# A helical minibinder against a Bifidobacterium response regulator

The starting design is a 90-residue minibinder that rests its second and third helices against a response regulator from Bifidobacterium.

Target sequence: MGGNEPETANVIRIGVLDNDPFALDAMCAMIAAMSRDLRIVWSTGSPAVAIEHCHNAHTRPDVLVLDMALGGITGADVCRRIRRRTSEVGIVCVTSYSTDVYRAEAIAAGAQGLLAKE

Starting design: SKEELDEIEKELEEFKEKENKVVELLKKKAAEGNEKAKEDLENFKKSNDEWIKKFKAQLEKDKKTGTQVVSKSSLKWMAIVNAYLLKKYQ

Computed backbone of the complex, before any changes:
Amino acid sequence: MGGNEPETANVIRIGVLDNDPFALDAMCAMIAAMSRDLRIVWSTGSPAVAIEHCHNAHTRPDVLVLDMALGGITGADVCRRIRRRTSEVGIVCVTSYSTDVYRAEAIAAGAQGLLAKE
Amino acid sequence: SKEELDEIEKELEEFKEKENKVVELLKKKAAEGNEKAKEDLENFKKSNDEWIKKFKAQLEKDKKTGTQVVSKSSLKWMAIVNAYLLKKYQ
């Protein structure tokens, strides 16, 4: 049994996007503390870098966790750009604002989950 | 493949069992007066119920047509949401 399921087969690969470096570090620490089944494969403050990673099959995570407020663009903009080329990445958005404000936009843009930051 | 679709269906049922645990935790915290738990419960149920309904419909279509639109990665975001809510309230 142990030799038939490699460790990487049980691990969920996660990319993280938040343009605030302190918030990015905090989100990565929170994710790392949630479960041993989760592995952060990259984190970035750049929406363009995150989109490129998601479009490239070699760097595409299983799930992207991203903040909705990214300065000049929103997480919904990032979702729409990713979904132009792929549906093979799960997308969970987070926000420190009311989830009611962002829920409809995030879902319409192709996100699957929206969570309040704490 | 048919084998992969059966595996995905099994994972969905296991996920639904874990979802019940999250819902019961949120209900308990909401009953204790936690306003954020009330908000999280509403958002969790609304988003998950709609998504699961669509996912089940696509899974049934894939089984009938022999195509495979659903994938194992389609369920992995739900694990993140469950883990987050458990960590937040436990």

Helix 3 lays W77, I80, V81, A83 and Y84 across a hydrophobic target surface that includes M30, M34, L38, V63, V92 and L115. At either end, binder K76 and K88 form salt bridges with target D62 and E118. Helix 2 makes mostly polar contacts, notably with target T99 and R103.

Nothing here is measured: structures and outcomes alike come from a predictive model. Each variant is built on the baseline, the best design so far, and compared with it. Edits always refer to the binder.

## A83V/K88L

The A83V/K88L variant is predicted to bind far less tightly than the baseline. In helix 3, A83 lies against target M34, while K88 pairs with target E118. Leucine cannot form that salt bridge, and β-branched valine suits helices poorly. Either could matter, but the model cannot place this variant reliably.

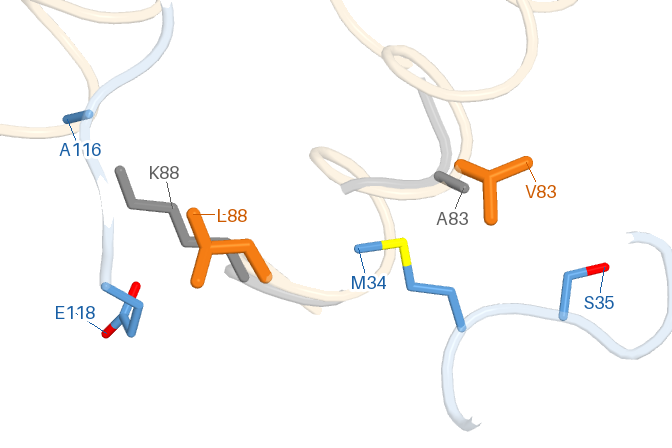
A83V/K88L near target M34 and E118, with old side chains gray, new ones orange and target residues blue. The close-ups each come from a single predicted structure, whose polar contacts are dashed; only those that persist from model to model count as bonds in the text.

## I80V/A83L

Given I80V/A83L, the model expects improved binding, and this becomes the baseline. The smaller V80 keeps target V63 but gives up I14 and L38. Meanwhile, L83 extends beyond M34 to S35 and L38. One helical turn apart, the two residues seem to share out the hydrophobic surface more effectively, though neither edit is tested separately.

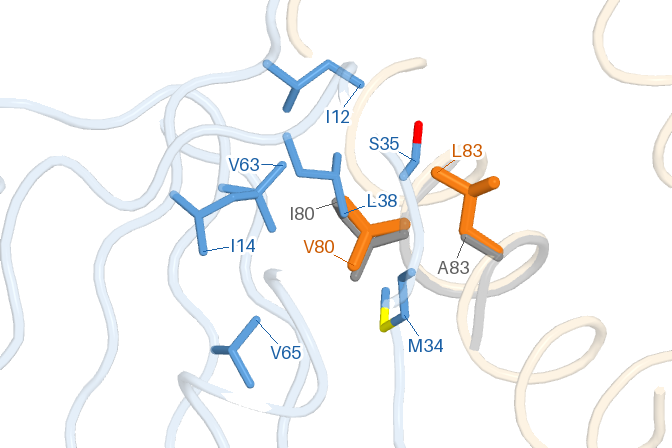
I80V/A83L among target I14, M34, S35, L38 and V63.

## N43Q/Y84V

As a result of N43Q/Y84V, much of the predicted affinity is lost. Baseline N43, in helix 2, hydrogen-bonds to target T99 and R103. Y84 covers target M30, M34 and L115 and bonds to the A116 backbone. Glutamine may overreach and valine fall short, but no dependable arrangement emerges to check this.

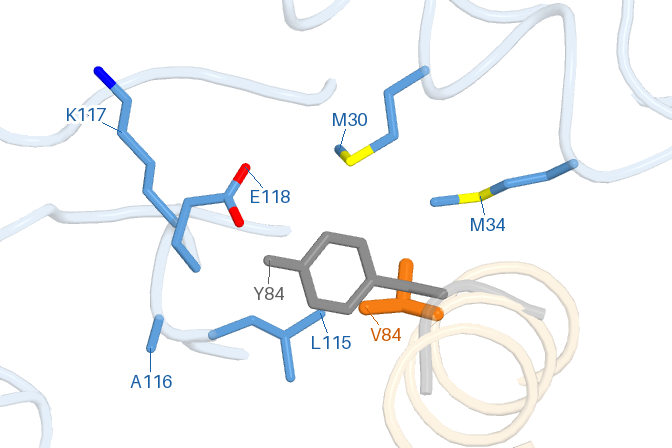
Y84V beside target M30, M34, L115 and A116.

## N43S/W77Y

The N43S/W77Y variant is expected to bind less avidly than the baseline. Serine only grazes target R103, losing both of asparagine's hydrogen bonds. Tyrosine retains target V92 and Q112 but misses V63 and G113, which the broader tryptophan ring covers. Binder K87 also slips off target M30 and A33, so the loss may be spread over several places.

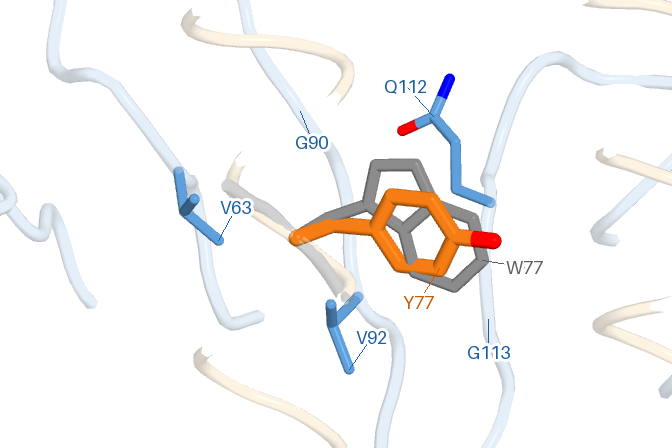
W77Y with target V63, V92, Q112 and G113.

## L83I/K87M

The L83I/K87M variant is predicted to bind less tightly than the baseline. I83 touches the same target residues as leucine, and binder V80 picks up target I12. M87, however, keeps only M34 of the lysine's partners M30, A33 and M34. That shrinking footprint is a plausible cause, although branching at 83 could contribute.

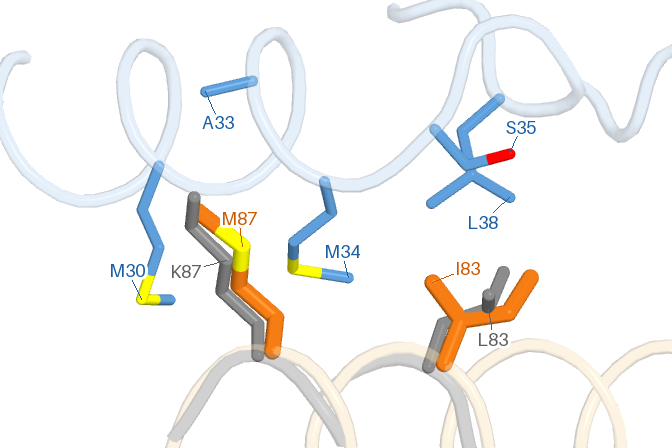
L83I/K87M against target M30, A33, M34, S35 and L38.

## V81Y/Y84E

Given V81Y/Y84E, the model expects greatly diminished binding and cannot settle on a complex. V81 normally nestles against target V92 and L115, where tyrosine may be too bulky. Glutamate at 84 would bring a charge onto the greasy patch of target M30, M34 and L115.

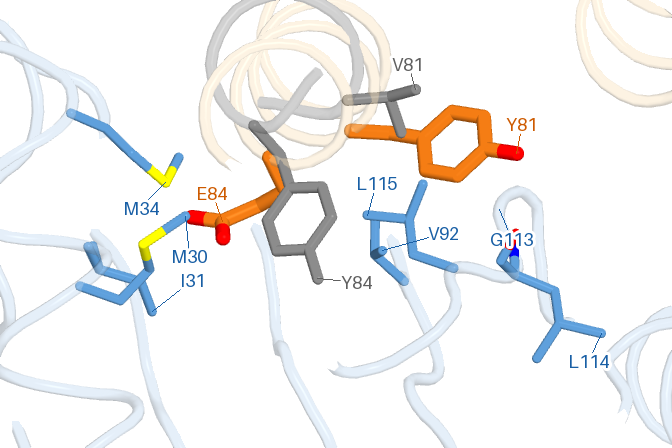
V81Y/Y84E overlaid on the baseline pose, near target M30, M34, V92 and L115.

## S73K/K87Y

As a result of S73K/K87Y, predicted affinity falls sharply. Position 73 of helix 3 merely brushes target E88 with either side chain, and Y87 retains target M30, A33 and M34. Elsewhere, binder W77 loses target G113 and L83 loses M34. The new ring may displace its neighbor, but these small shifts hardly explain so large a drop.

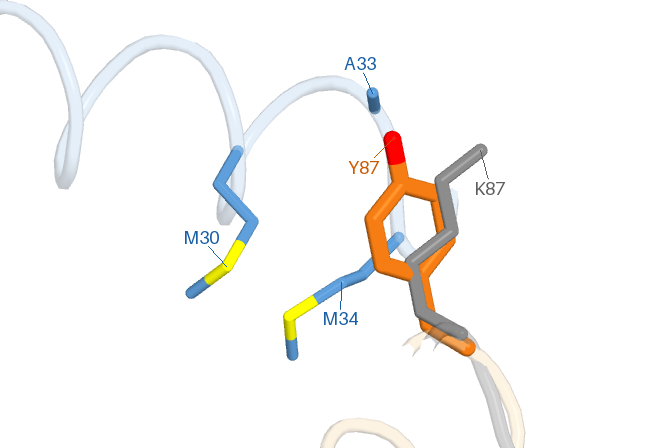
K87Y next to target M30, A33 and M34.

## K46R

The K46R variant is expected to bind about as well as the baseline, and is not kept. This helix 2 position sits close to target R103. Arginine is also positive, so any repulsion presumably persists.

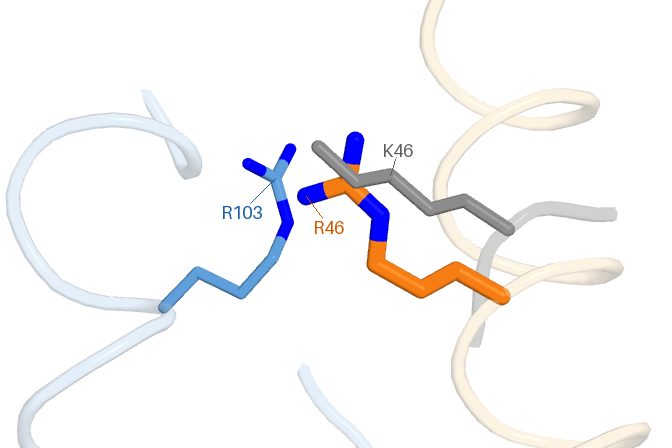
K46R near target R103.

## E39P/Y84K

The E39P/Y84K variant is predicted to bind much less tightly than the baseline. E39 now has only a glancing contact with target T99, but proline could disrupt helix 2. Lysine at 84 would replace a ring with a charged chain on hydrophobic ground. Without a trustworthy structure, both explanations remain open.

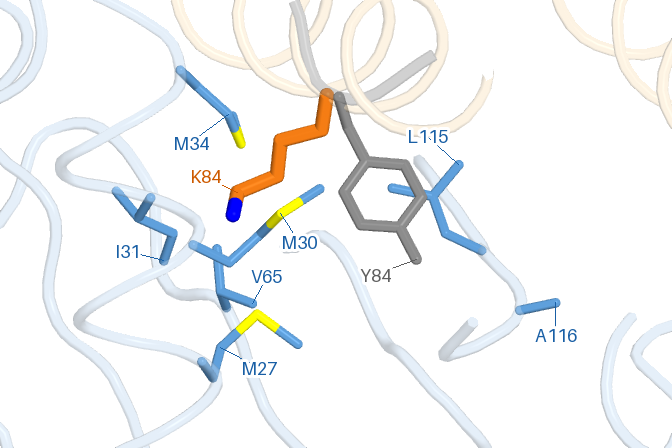
Y84K overlaid on the baseline pose, among target M30, M34, L115 and A116.

## K88R

Given K88R, the model expects essentially unaltered binding, so the lysine stays. Both side chains are long and positive, and both lie against target E118. Binder W77 loses touch with target G113 at no evident cost.

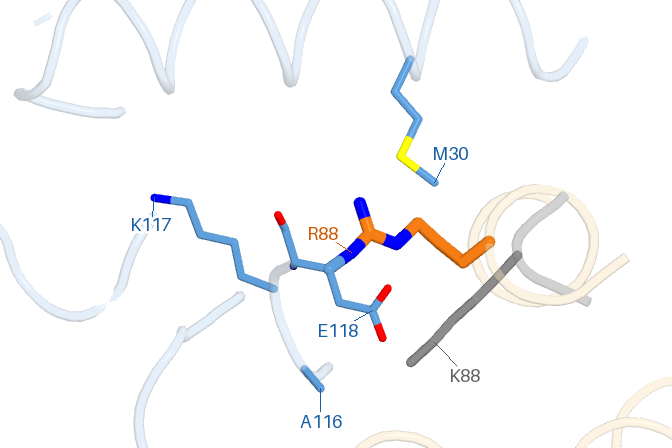
K88R beside target A116, K117 and E118.

## W77Y/K87V

As a result of W77Y/K87V, a large share of predicted affinity is lost. Y77 again misses target V63 and G113, while the short V87 reaches M34 but not M30 or A33. Binder L83 also leaves M34. Packing thins at both ends of the hydrophobic patch, and a new contact between binder W51 and target Q112 apparently cannot compensate.

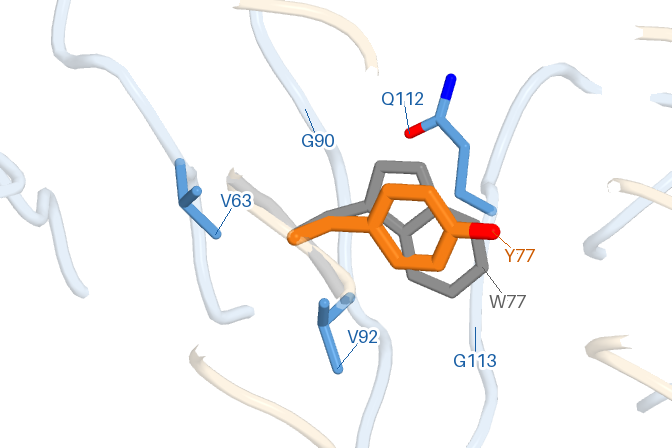
W77Y with target V63, V92, Q112 and G113.

## E39K/S47D

The E39K/S47D variant is expected to bind more avidly than the baseline, and replaces it. In helix 2, K39 exchanges a marginal contact with target T99 for a salt bridge to D100. Position 47, previously without a stable partner, now forms a salt bridge to target R103. Each new charge meets its opposite, which plausibly explains the gain, though their separate shares are unknown.

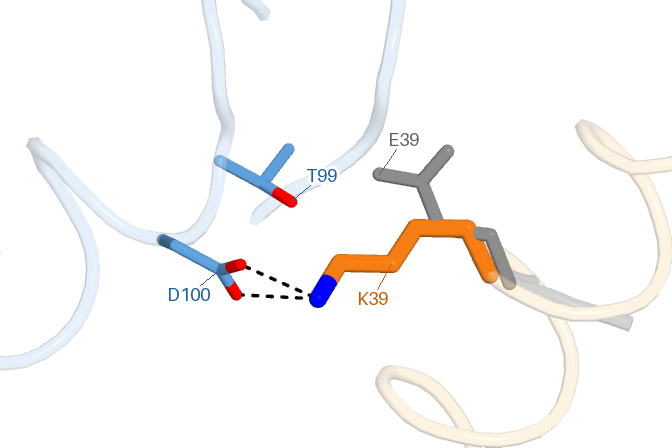
E39K near target T99 and D100.

## V81F/L85F

The V81F/L85F variant is predicted to bind less tightly than the baseline. Both rings keep their predecessors' target partners, V92 and L115 for position 81 and L115 for 85, and F81 adds G113. Yet binder N43 loses its hydrogen bond to target T99, Y84 loses one to the K117 backbone, and K36 leaves E118. The extra bulk may push the binder out of register.

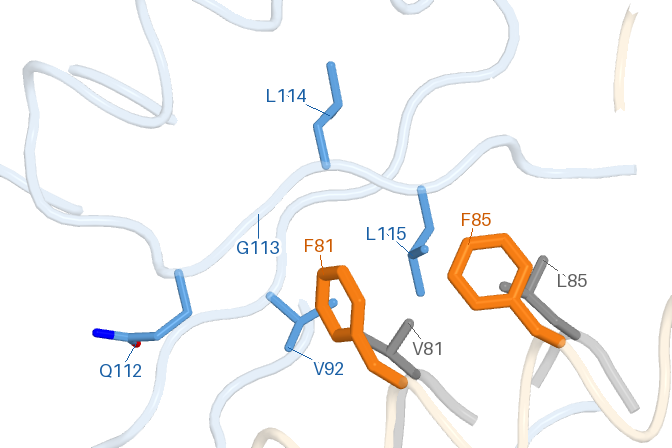
V81F/L85F against target V92, G113 and L115.

## V81I

Given V81I, the model expects much the same binding, and the baseline stands. Isoleucine meets target V92 and L115 just as valine does, while binder W77 gains target G90. The site seems to have room for another carbon without rewarding it.

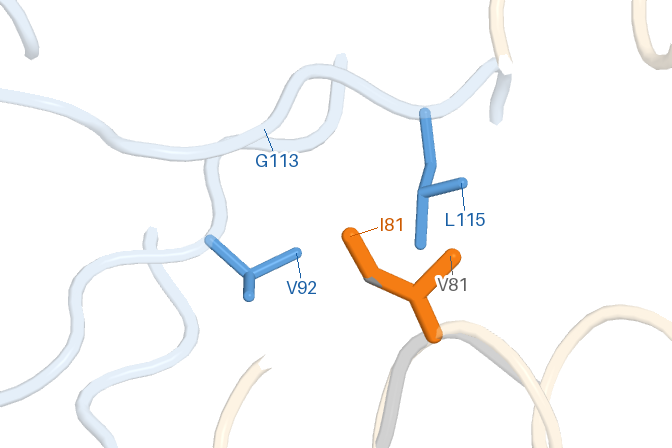
V81I beside target V92, G113 and L115.

## K72R

As a result of K72R, predicted affinity is neither gained nor lost, and the edit is dropped. Neither side chain at this helix 3 position holds on to the target. Binder W51 gains target Q112, while Y84 and K88 lose hydrogen bonds to the backbone of target K117 and E118, with no apparent net effect.

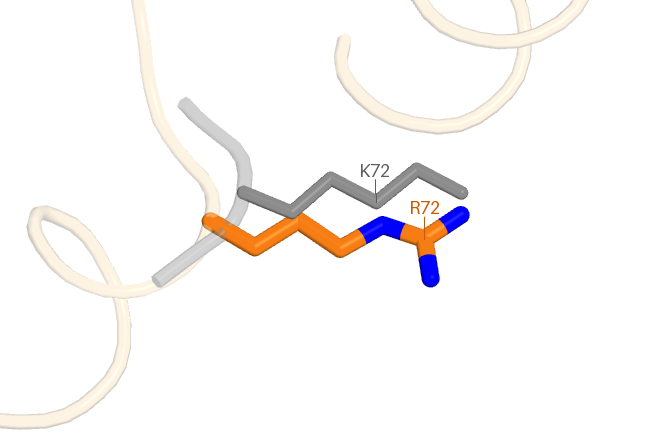
K72R, with no target residue near enough to draw.

## F15I

The F15I variant is expected to bind more avidly than the baseline, and is carried forward. Position 15, in helix 1, has no lasting target contact before or after, and the only interface change is that binder K36 leaves target E118. The contacts do not explain the gain; altered packing within the binder is one possibility.

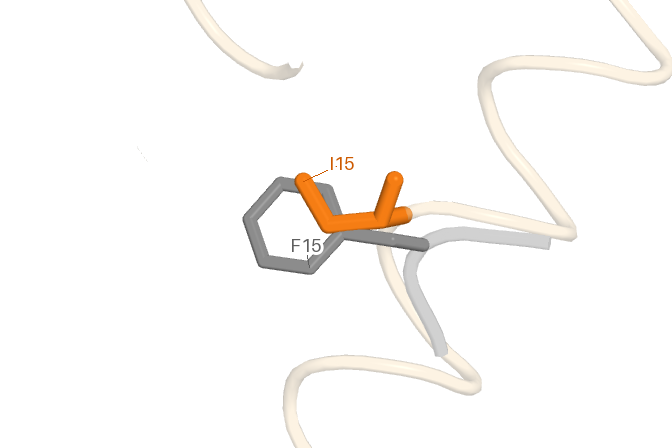
F15I, with no target residue within drawing range.

## K72R with I15 in place

Added to the new baseline, K72R is predicted to leave binding about as tight, and it is not adopted. Position 72 still has no consistent target partner, so exchanging one positive side chain for another presumably matters little.

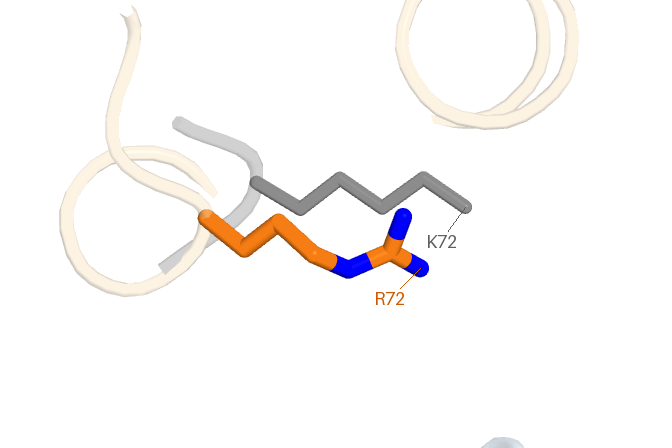
K72R, shown without target residues because none lies close enough.

## V81I/Y84M

Given V81I/Y84M, the model expects about the same binding, so the baseline remains. I81 keeps target V92 and L115. M84 retains M34 and L115 but gives up M30 and the A116 backbone bond. Elsewhere, binder K46 and V80 gain target R103 and I12, while N43 loses its bond to R103, W77 loses V92 and K87 loses A33. Since V81I alone is neutral, a long nonpolar chain seems able to stand in for tyrosine.

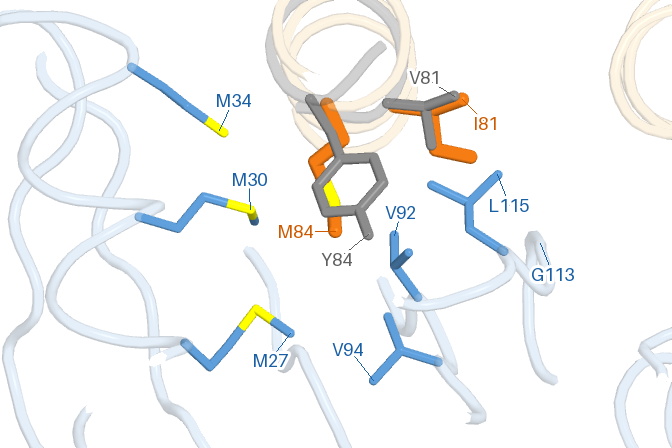
V81I/Y84M among target M30, M34, V92 and L115.

## The final design and what the target asks for

The best design carries F15I, E39K, S47D, I80V and A83L. It is predicted to bind far better than the start, with a confidently modelled interface.

Final design: SKEELDEIEKELEEIKEKENKVVELLKKKAAEGNEKAKKDLENFKKDNDEWIKKFKAQLEKDKKTGTQVVSKSSLKWMAVVNLYLLKKYQ

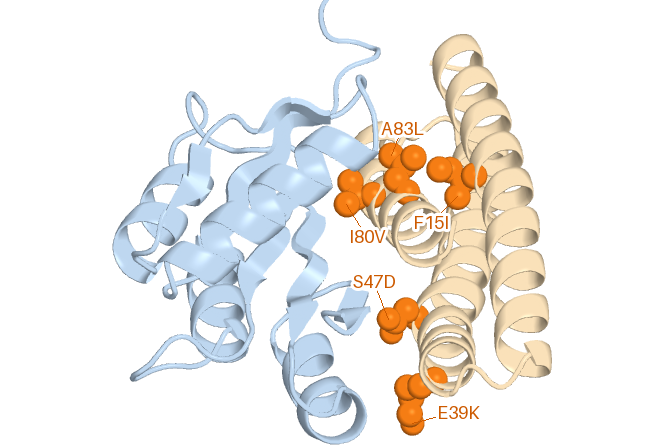
The final complex, with the target pale blue, the binder pale orange and side chains that differ from the start as orange spheres.

The predictions favor a closely fitted hydrophobic face on helix 3. They suggest tryptophan at 77 over target V63, V92 and Q112, and valine at 80 paired with leucine at 83, which reaches target M34, S35 and L38. Position 81 suits valine or isoleucine against target V92 and L115, with L85 alongside. Position 84 appears to need a large, mostly nonpolar residue, tyrosine or methionine, on target M34 and L115. Lysine is preferred at 87, spanning target M30, A33 and M34.

Around this core, the model favors complementary polar groups: K39 facing target D100, D47 facing R103, and N43 bonding to T99 and R103. Binder K76 keeps its salt bridge to target D62, and either lysine or arginine serves at 88 beside target E118. Away from the interface, isoleucine is favored over phenylalanine at 15.

The changes to avoid are tyrosine at 77, aromatic rings at 81, short or charged residues at 84, proline in helix 2, and the tested replacements for N43 and K87. Each of these appears only alongside another edit, so the warnings are inferences from pairs.